# Designing a minibinder against a DinB-like protein

The target was a DinB-like domain-containing protein from unclassified Theionarchaea, and the sequence used may be just one domain of it.

Target sequence: MPLETIRLYKCPQFLSMKQGIVDDLKKARKELLSVTEGLTGDLRITKKWSLKDVLSHIIGWDYHTVRAIEECLKGKRPFYFDLNWDVLNEEEVQKRRKLSFNDVLKELEQSHEVLLDLVSNLPEDRLTEYHGHRWKRYKITPQSMLQAAIDHDFFHVQKIQEAANQQ

The site was mostly helical. One target helix presented Q147, D151, F154, F155, Q158, K159 and E162, and another supplied D24, K27 and E31. Around them lay the aromatic W61 and W85, a loop containing F14 and L15, and another running from W135 to Y138.

The starting binder had 86 residues: NALEILLKVLREVLKDFEDMDFEKMMAGDGDDDDEQNKKTQRRVFIRMVYHRMSRMLKEMGLSHLLEALEELFEEIKKEVKEEEKQ

The two are predicted to dock like this:
Amino acid sequence: MPLETIRLYKCPQFLSMKQGIVDDLKKARKELLSVTEGLTGDLRITKKWSLKDVLSHIIGWDYHTVRAIEECLKGKRPFYFDLNWDVLNEEEVQKRRKLSFNDVLKELEQSHEVLLDLVSNLPEDRLTEYHGHRWKRYKITPQSMLQAAIDHDFFHVQKIQEAANQQ
Amino acid sequence: NALEILLKVLREVLKDFEDMDFEKMMAGDGDDDDEQNKKTQRRVFIRMVYHRMSRMLKEMGLSHLLEALEELFEEIKKEVKEEEKQ
């Protein structure tokens, strides 16, 4: 059994794909919480959504990402491919409309922990597992869906920051 | 040679953005097309490209290029701000 192959993969100067994804998930969520600090849940971010609504929507996508990755690992297409996206997003906002801002902030931490737990339990070699499902040119793998989750947090960081600067 | 490497990494990252309706689907309520929203989308794109390049460099063992990447993107952000004022 070639022990030499195993030793090559333990070089500490390379960041593994999994650790890079975990680091960026944490970095993006930390920035999201940071730009939210000191703001009220009533702050308008878009015409339709307050800050509380935006965070509720992000919670929804944390859970959607978990489900879609679990589907991908079973060879299934993501559940949201066949859904109206505006309806899906609005449902997550309405579901949490009566919660306090503090309750939404608590659930945002919980949904992030669920996503991180999923990733931490994925074997490194399954991150690029591909079963032929595409969104146009975008291949659906656990890695690509996690990257979309990272980008989504950074998108809202920018939107929240700009709304806060306008007040 | 650092610039050549950064340009190759940039080209790899940009392949993922040619049909980015997926990010729009996740992002929100379907949007404002006003001038401020267009500025926001551009700034988001720059941020996303920066973070993806940063991670790719780390995965490749090229963390010594991260300072050069940061300098490049600070200059890009300055140029974008100047264009937005015009």
């Amino acid at each position: 059994m070639p022990l030499e192959t195993i030793r090559l993969y333990k070089c500490p100067q390379f960041l593994s794909m999994k650790q890079g994804i975990v680091d960026d998930l944490k970095k993006a969520r930390k920035e999201l919480l940071s730009v939210t600090e000191g703001l009220t849940g009533d702050l308008r971010i878009t015409k339709k959504w307050s800050l509380k609504d935006v965070l509720s929507h992000i919670i929804g996508w944390d859970y959607h990402t978990v489900r879609a990755i679990e589907e991908c690992l079973k060879g299934k297409r993501p559940f949201y491919f066949d859904l109206n996206w505006d309806v899906l997003n609005e449902e997550e906002v309405q579901k949490r409309r009566k919660l306090s801002f503090n309750d939404v902030l608590k659930e945002l931490e919980q949904s992030h922990e669920v996503l991180l737990d999923l990733v931490s339990n994925l074997p490194e070699d399954r991150l690029t597992e591909y079963h032929g499902h595409r969104w146009k040119r975008y291949k659906i793998t656990p890695q690509s869906m996690l990257q979309a989750a990272i980008d989504h947090d950074f998108f809202h960081v920018q939107k929240i920051q700009e709304a806060a600067n306008q007040q | 040679n650092a610039l050549e490497i950064l340009l190759k990494v940039l080209r790899e990252v940009l392949k993922d953005f040619e049909d980015m309706d997926f990010e729009k689907m996740m992002a929100g309520d379907g949007d404002d097309d006003d001038e401020q929203n267009k500025k926001t989308q551009r700034r988001v794109f720059i941020r996303m490209v920066y973070h993806r390049m940063s991670r790719m460099l780390k995965e490749m063992g090229l963390s010594h290029l991260l300072e050069a990447l940061e300098e490049l993107f600070e200059e890009i952000k300055k140029e974008v701000k100047e264009e937005e004022k015009q």

Its third helix made most of the contacts, while its second helix and adjoining loops reached toward the target's W85 and the W135 loop. Every structure and outcome below was computed from a predicted model of the interface, not measured. Each variant was built on the best design so far, called the baseline, and compared with it.

## R52W

The R52W variant was a clear drop, predicted to bind far worse. On the binder's third helix, R52 had packed against target Q147 and formed a salt bridge with D151. Tryptophan is bulky and uncharged, so it could not replace that ion pair. The model found no reliable pose, leaving the new contacts unknown.

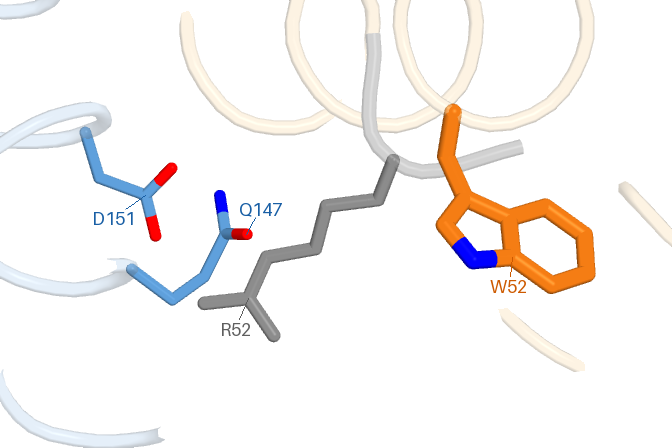
R52W beside target Q147 and D151, with the old side chain in gray, the new one in orange and the target's residues in blue. Dashes in these pictures mark polar contacts in a single prediction; a bond that most other predictions lack is treated as absent in the text.

## E59L

For E59L, predicted binding moved downward. Binder E59, late in the third helix, had only grazed target F14, L15 and M17. Leucine packed against S16, and contacts appeared elsewhere, including binder M60 with target I6. These gains did not explain the decline, and the substitution was set aside.

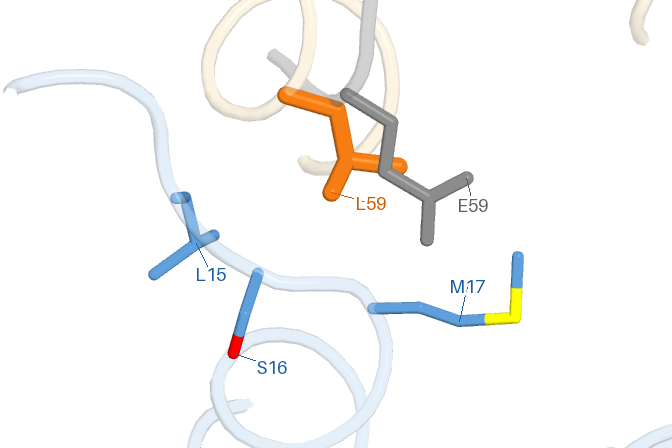
E59L with target L15, S16 and M17.

## K58Q

When K58Q went into the binder, predicted affinity fell. Both lysine and glutamine packed against target L15 from the third helix, so the loss may have reflected the missing positive charge or the shorter reach. Binder E23 also came close to the like-charged target D151. Lysine stayed.

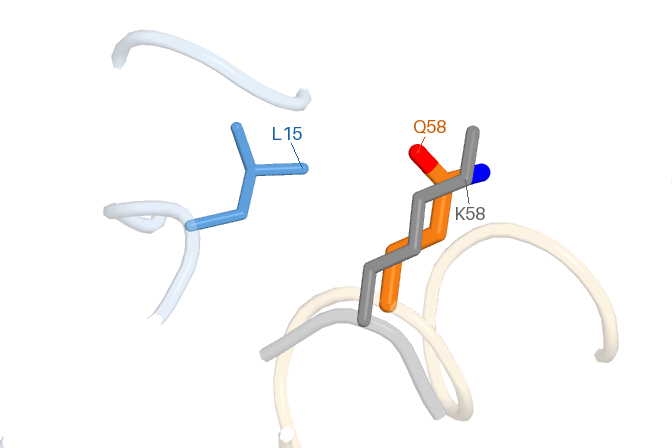
K58Q next to target L15.

## R55H

The binder with R55H was a far weaker predicted hit than the baseline. R55, one helical turn from R52, had done three jobs: it packed on target G20, formed a salt bridge with D24 and hydrogen-bonded to Q147. Histidine is shorter and usually neutral, and probably could not span these partners. No trustworthy pose emerged, and arginine was retained.

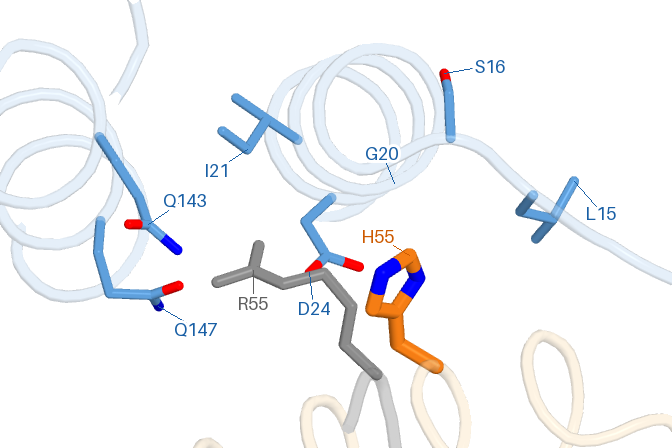
R55H among target residues including G20, D24 and Q147.

## E59Y

The E59Y variant was dropped, with weaker predicted binding. Where the binder's glutamate had brushed target F14, L15 and M17, tyrosine merely brushed L15. Leucine and tyrosine had both removed a negative charge and added hydrophobic surface, so this position may have preferred a charged side chain, although no specific partner showed why.

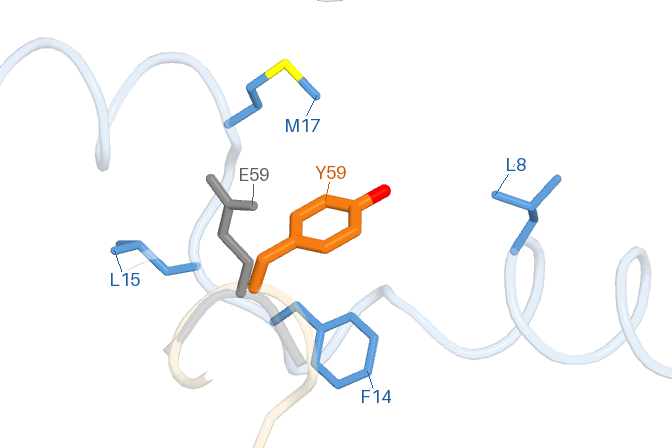
E59Y near target L8, F14, L15 and M17.

## G28M

With G28M, predicted binding moved in neither direction. This binder loop residue hydrogen-bonded to target N89 through the backbone, and the bond survived the new side chain. Binder F22 gained packing on target W85, and binder E23 packed on A148 while approaching the like-charged D151. With no net benefit, glycine remained.

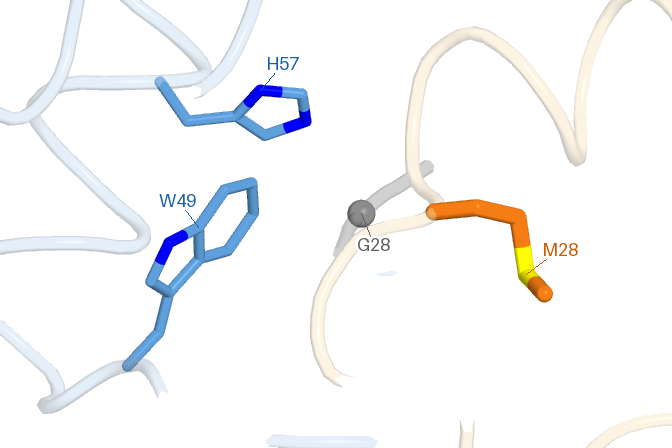
G28M with target W49 and H57.

## R52E

Putting R52E into the binder made predicted affinity fall steeply. The substitution placed a negative charge where arginine had paired with target D151 and leaned on Q147, and no dependable pose resulted. Repulsion was plausible, but neutral tryptophan had also fared badly, so losing arginine's salt bridge and reach was the likelier shared cause. R52 was kept.

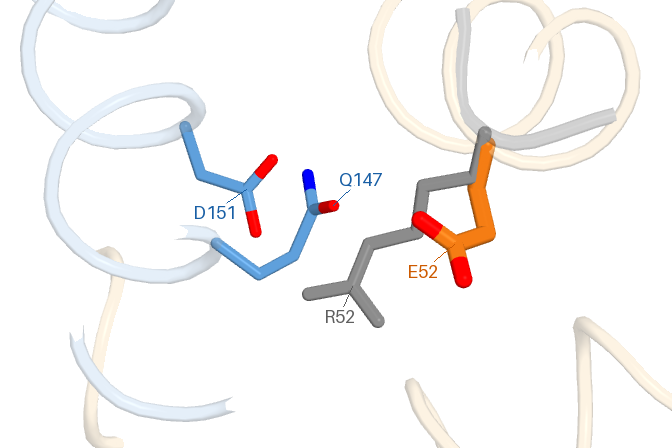
The R52E variant laid onto the earlier design's pose, with target Q147 and D151.

## E18D and K58Y

The binder carrying E18D and K58Y was predicted to be a much weaker hit than the baseline. In a binder loop, E18 had formed a salt bridge with target R137, which aspartate, one carbon shorter, scarcely reached. Binder Y58 expanded lysine's contact with L15, packing on target L8, F14 and L15 and hydrogen-bonding to the backbones of the last two.

The lost bridge may have outweighed these additions, but replacing K58 with glutamine had also been unfavorable. Neither substitution could be blamed alone, and both were discarded.

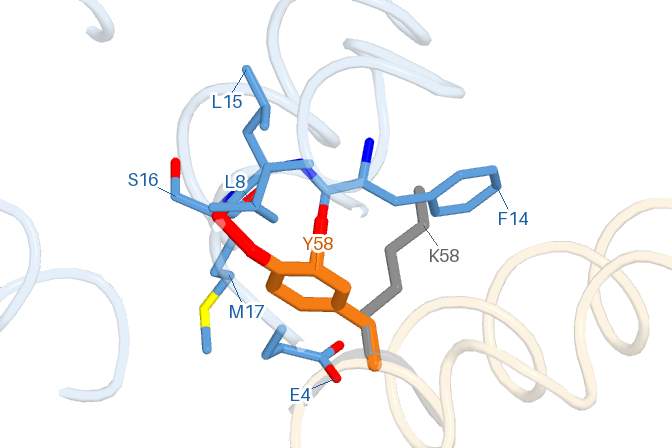
K58Y with the old binder laid onto the new pose, near target residues including L8, F14 and L15.

## R55D

The R55D variant was another drop, with far poorer predicted binding. Short, acidic aspartate replaced the binder arginine that had touched target G20, D24 and Q147, and the model could not place the variant with confidence. Taken with R55H, this suggested that the position needed a long, positive side chain to meet D24.

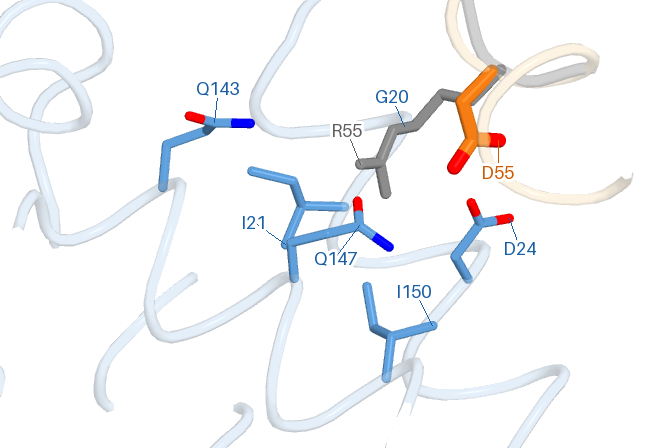
The R55D variant laid onto the earlier design's pose, among target residues including G20, D24 and Q147.

## M25S

For M25S, predicted binding moved upward. On the binder's second helix, serine still packed against target W85, as methionine had. The changes were in its neighbors: binder F22 gained packing on W85, and binder M26 formed a backbone hydrogen bond to target W61. Removing methionine may have let this helix settle differently against the tryptophans.

Binder E23 again approached target D151, so that unfavorable pairing did not by itself decide an outcome. M25S became the baseline.

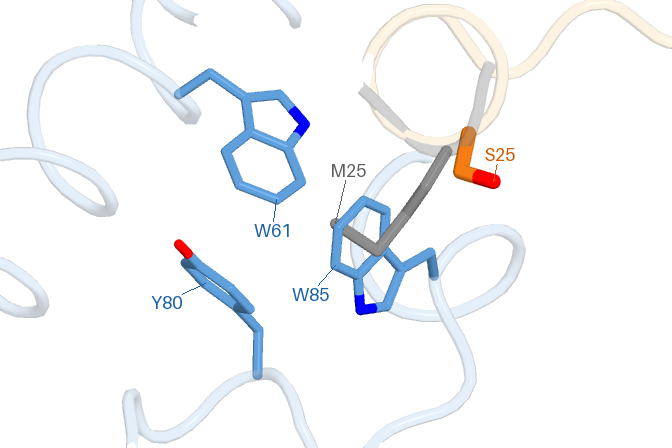
M25S with target W61, Y80 and W85.

## G61S

When G61S was added, predicted affinity declined. In the loop after the binder's third helix, glycine and serine both made only glancing contact with target F14. Farther away, binder D29 lost a salt bridge with target K159 while gaining contacts with T46 and W49, and binder G28 regained its backbone bond to N89. Glycine can adopt backbone angles that serine finds costly, which may have mattered in this turn. It stayed in place.

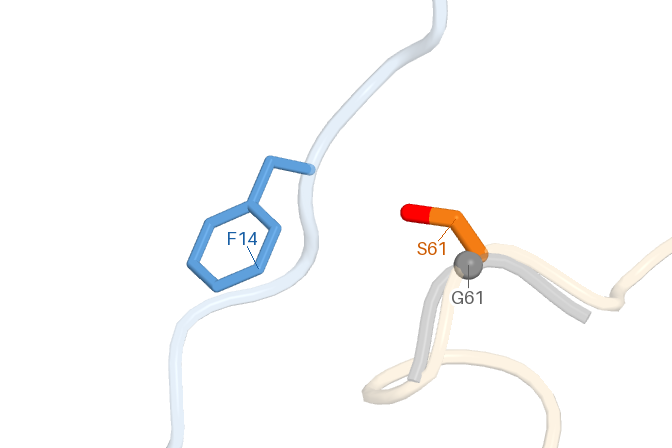
G61S beside target F14.

## K77E

The binder with K77E was a comparable predicted hit to the baseline. Position 77, on the binder's fourth helix, made no lasting target contact with either charge. Binder R43 lost its salt bridge with target E162, and binder R47 lost contacts with F154 and Q158. The unchanged outcome suggested that not every modelled contact carried equal weight. K77E was not carried forward.

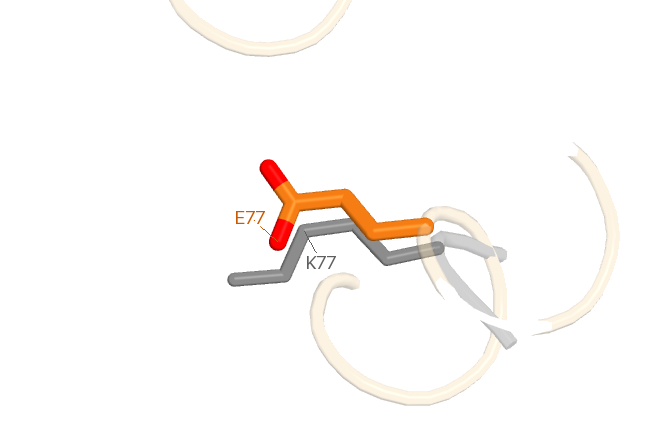
K77E, with no target residue close enough to be drawn.

## S25R

The S25R variant was a keeper, predicted to bind better. Binder S25 had packed only on target W85, whereas arginine packed on both W85 and W135 and made a backbone hydrogen bond to N89. Binder N37 also regained a hydrogen bond to target K159.

Arginine's long chain and flat, charged tip suit tryptophan faces, which may explain the gain. Since both serine and arginine outperformed methionine, size alone could not account for this position. S25R became the baseline.

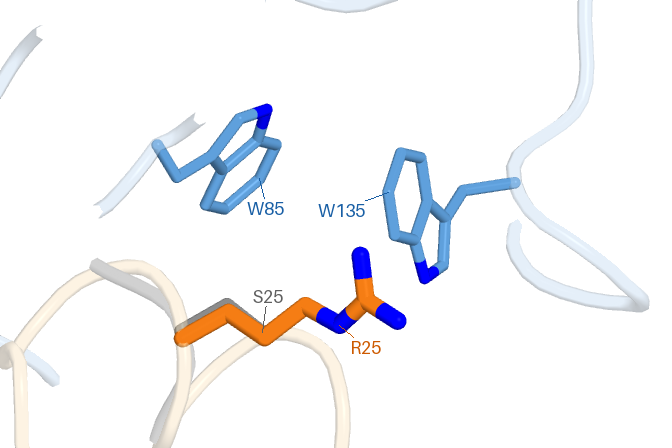
S25R with target W85 and W135.

## D19A

With D19A, predicted binding went down. In this baseline, binder loop residue D19 had no persistent target contact. Alanine packed on target Y138, and binder E23 gained packing on A148 and D151, but binder R25 lost its backbone bond to N89. Aspartate often stabilizes the start of a helix, so it may have helped position the second helix from the preceding loop. D19 was retained.

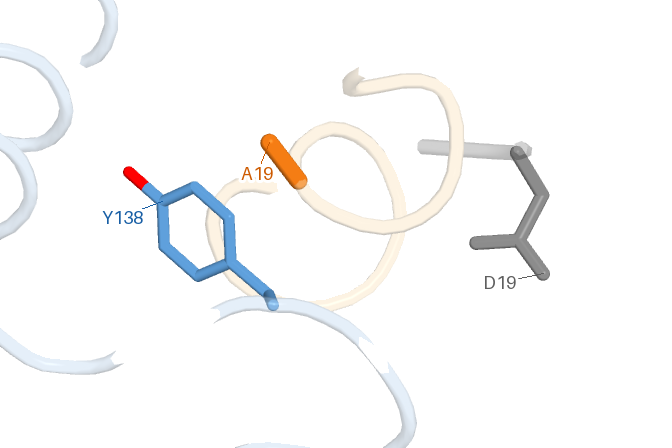
D19A with the old binder laid onto the new pose, beside target Y138.

## D21E and G30V

When D21E and G30V entered the binder together, predicted affinity rose. On the second helix, D21 had hydrogen-bonded to target W135 and formed a salt bridge with K136. The longer glutamate gave up both and packed on W135. Binder loop position 30 made no stable contact as glycine or valine, while binder K24 gained packing on target F155.

Better packing or a stiffer loop could have helped, but neither substitution was tested alone. Both were carried forward.

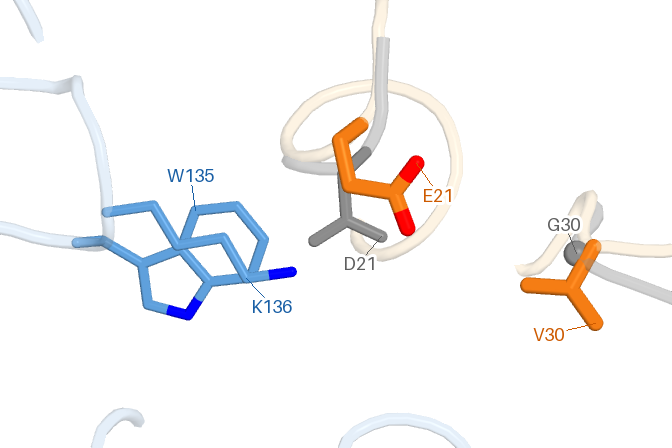
D21E and G30V, with target W135 and K136.

## The final design

The best design carried D21E, M25R (reached through serine) and G30V. It was predicted to bind far better than the start, with a confidently modelled interface.

Final sequence: NALEILLKVLREVLKDFEDMEFEKRMAGDVDDDDEQNKKTQRRVFIRMVYHRMSRMLKEMGLSHLLEALEELFEEIKKEVKEEEKQ

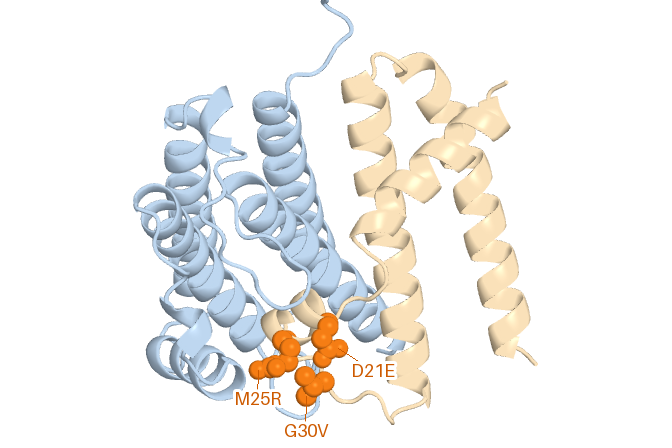
The whole final complex, with the target in pale blue, the binder in pale orange and the side chains that differ from the start as orange spheres.

## What this target wants from a binder

The predictions favored long, positive side chains facing the target's acids: binder R52 against D151 and Q147, and binder R55 against D24 and Q147. Every replacement tried there was severely unfavorable. Binder R43 and R47 continued the pattern at target E162 and E31, while binder V44, M48 and H51 covered target F154 and F155, though none of these five was varied.

The gains came from the binder's second helix and adjoining loop. The predictions favored arginine at binder position 25 against target W85 and W135, flanked by hydrophobic F22 and M26 among the target's aromatics, and E21 together with V30.

They also favored keeping binder D19, K58, E59 and G61, and possibly the full reach of E18 toward target R137. Hydrophobic substitutions near the target's F14–L15 loop were best avoided, since even those that added contacts came with weaker predicted binding.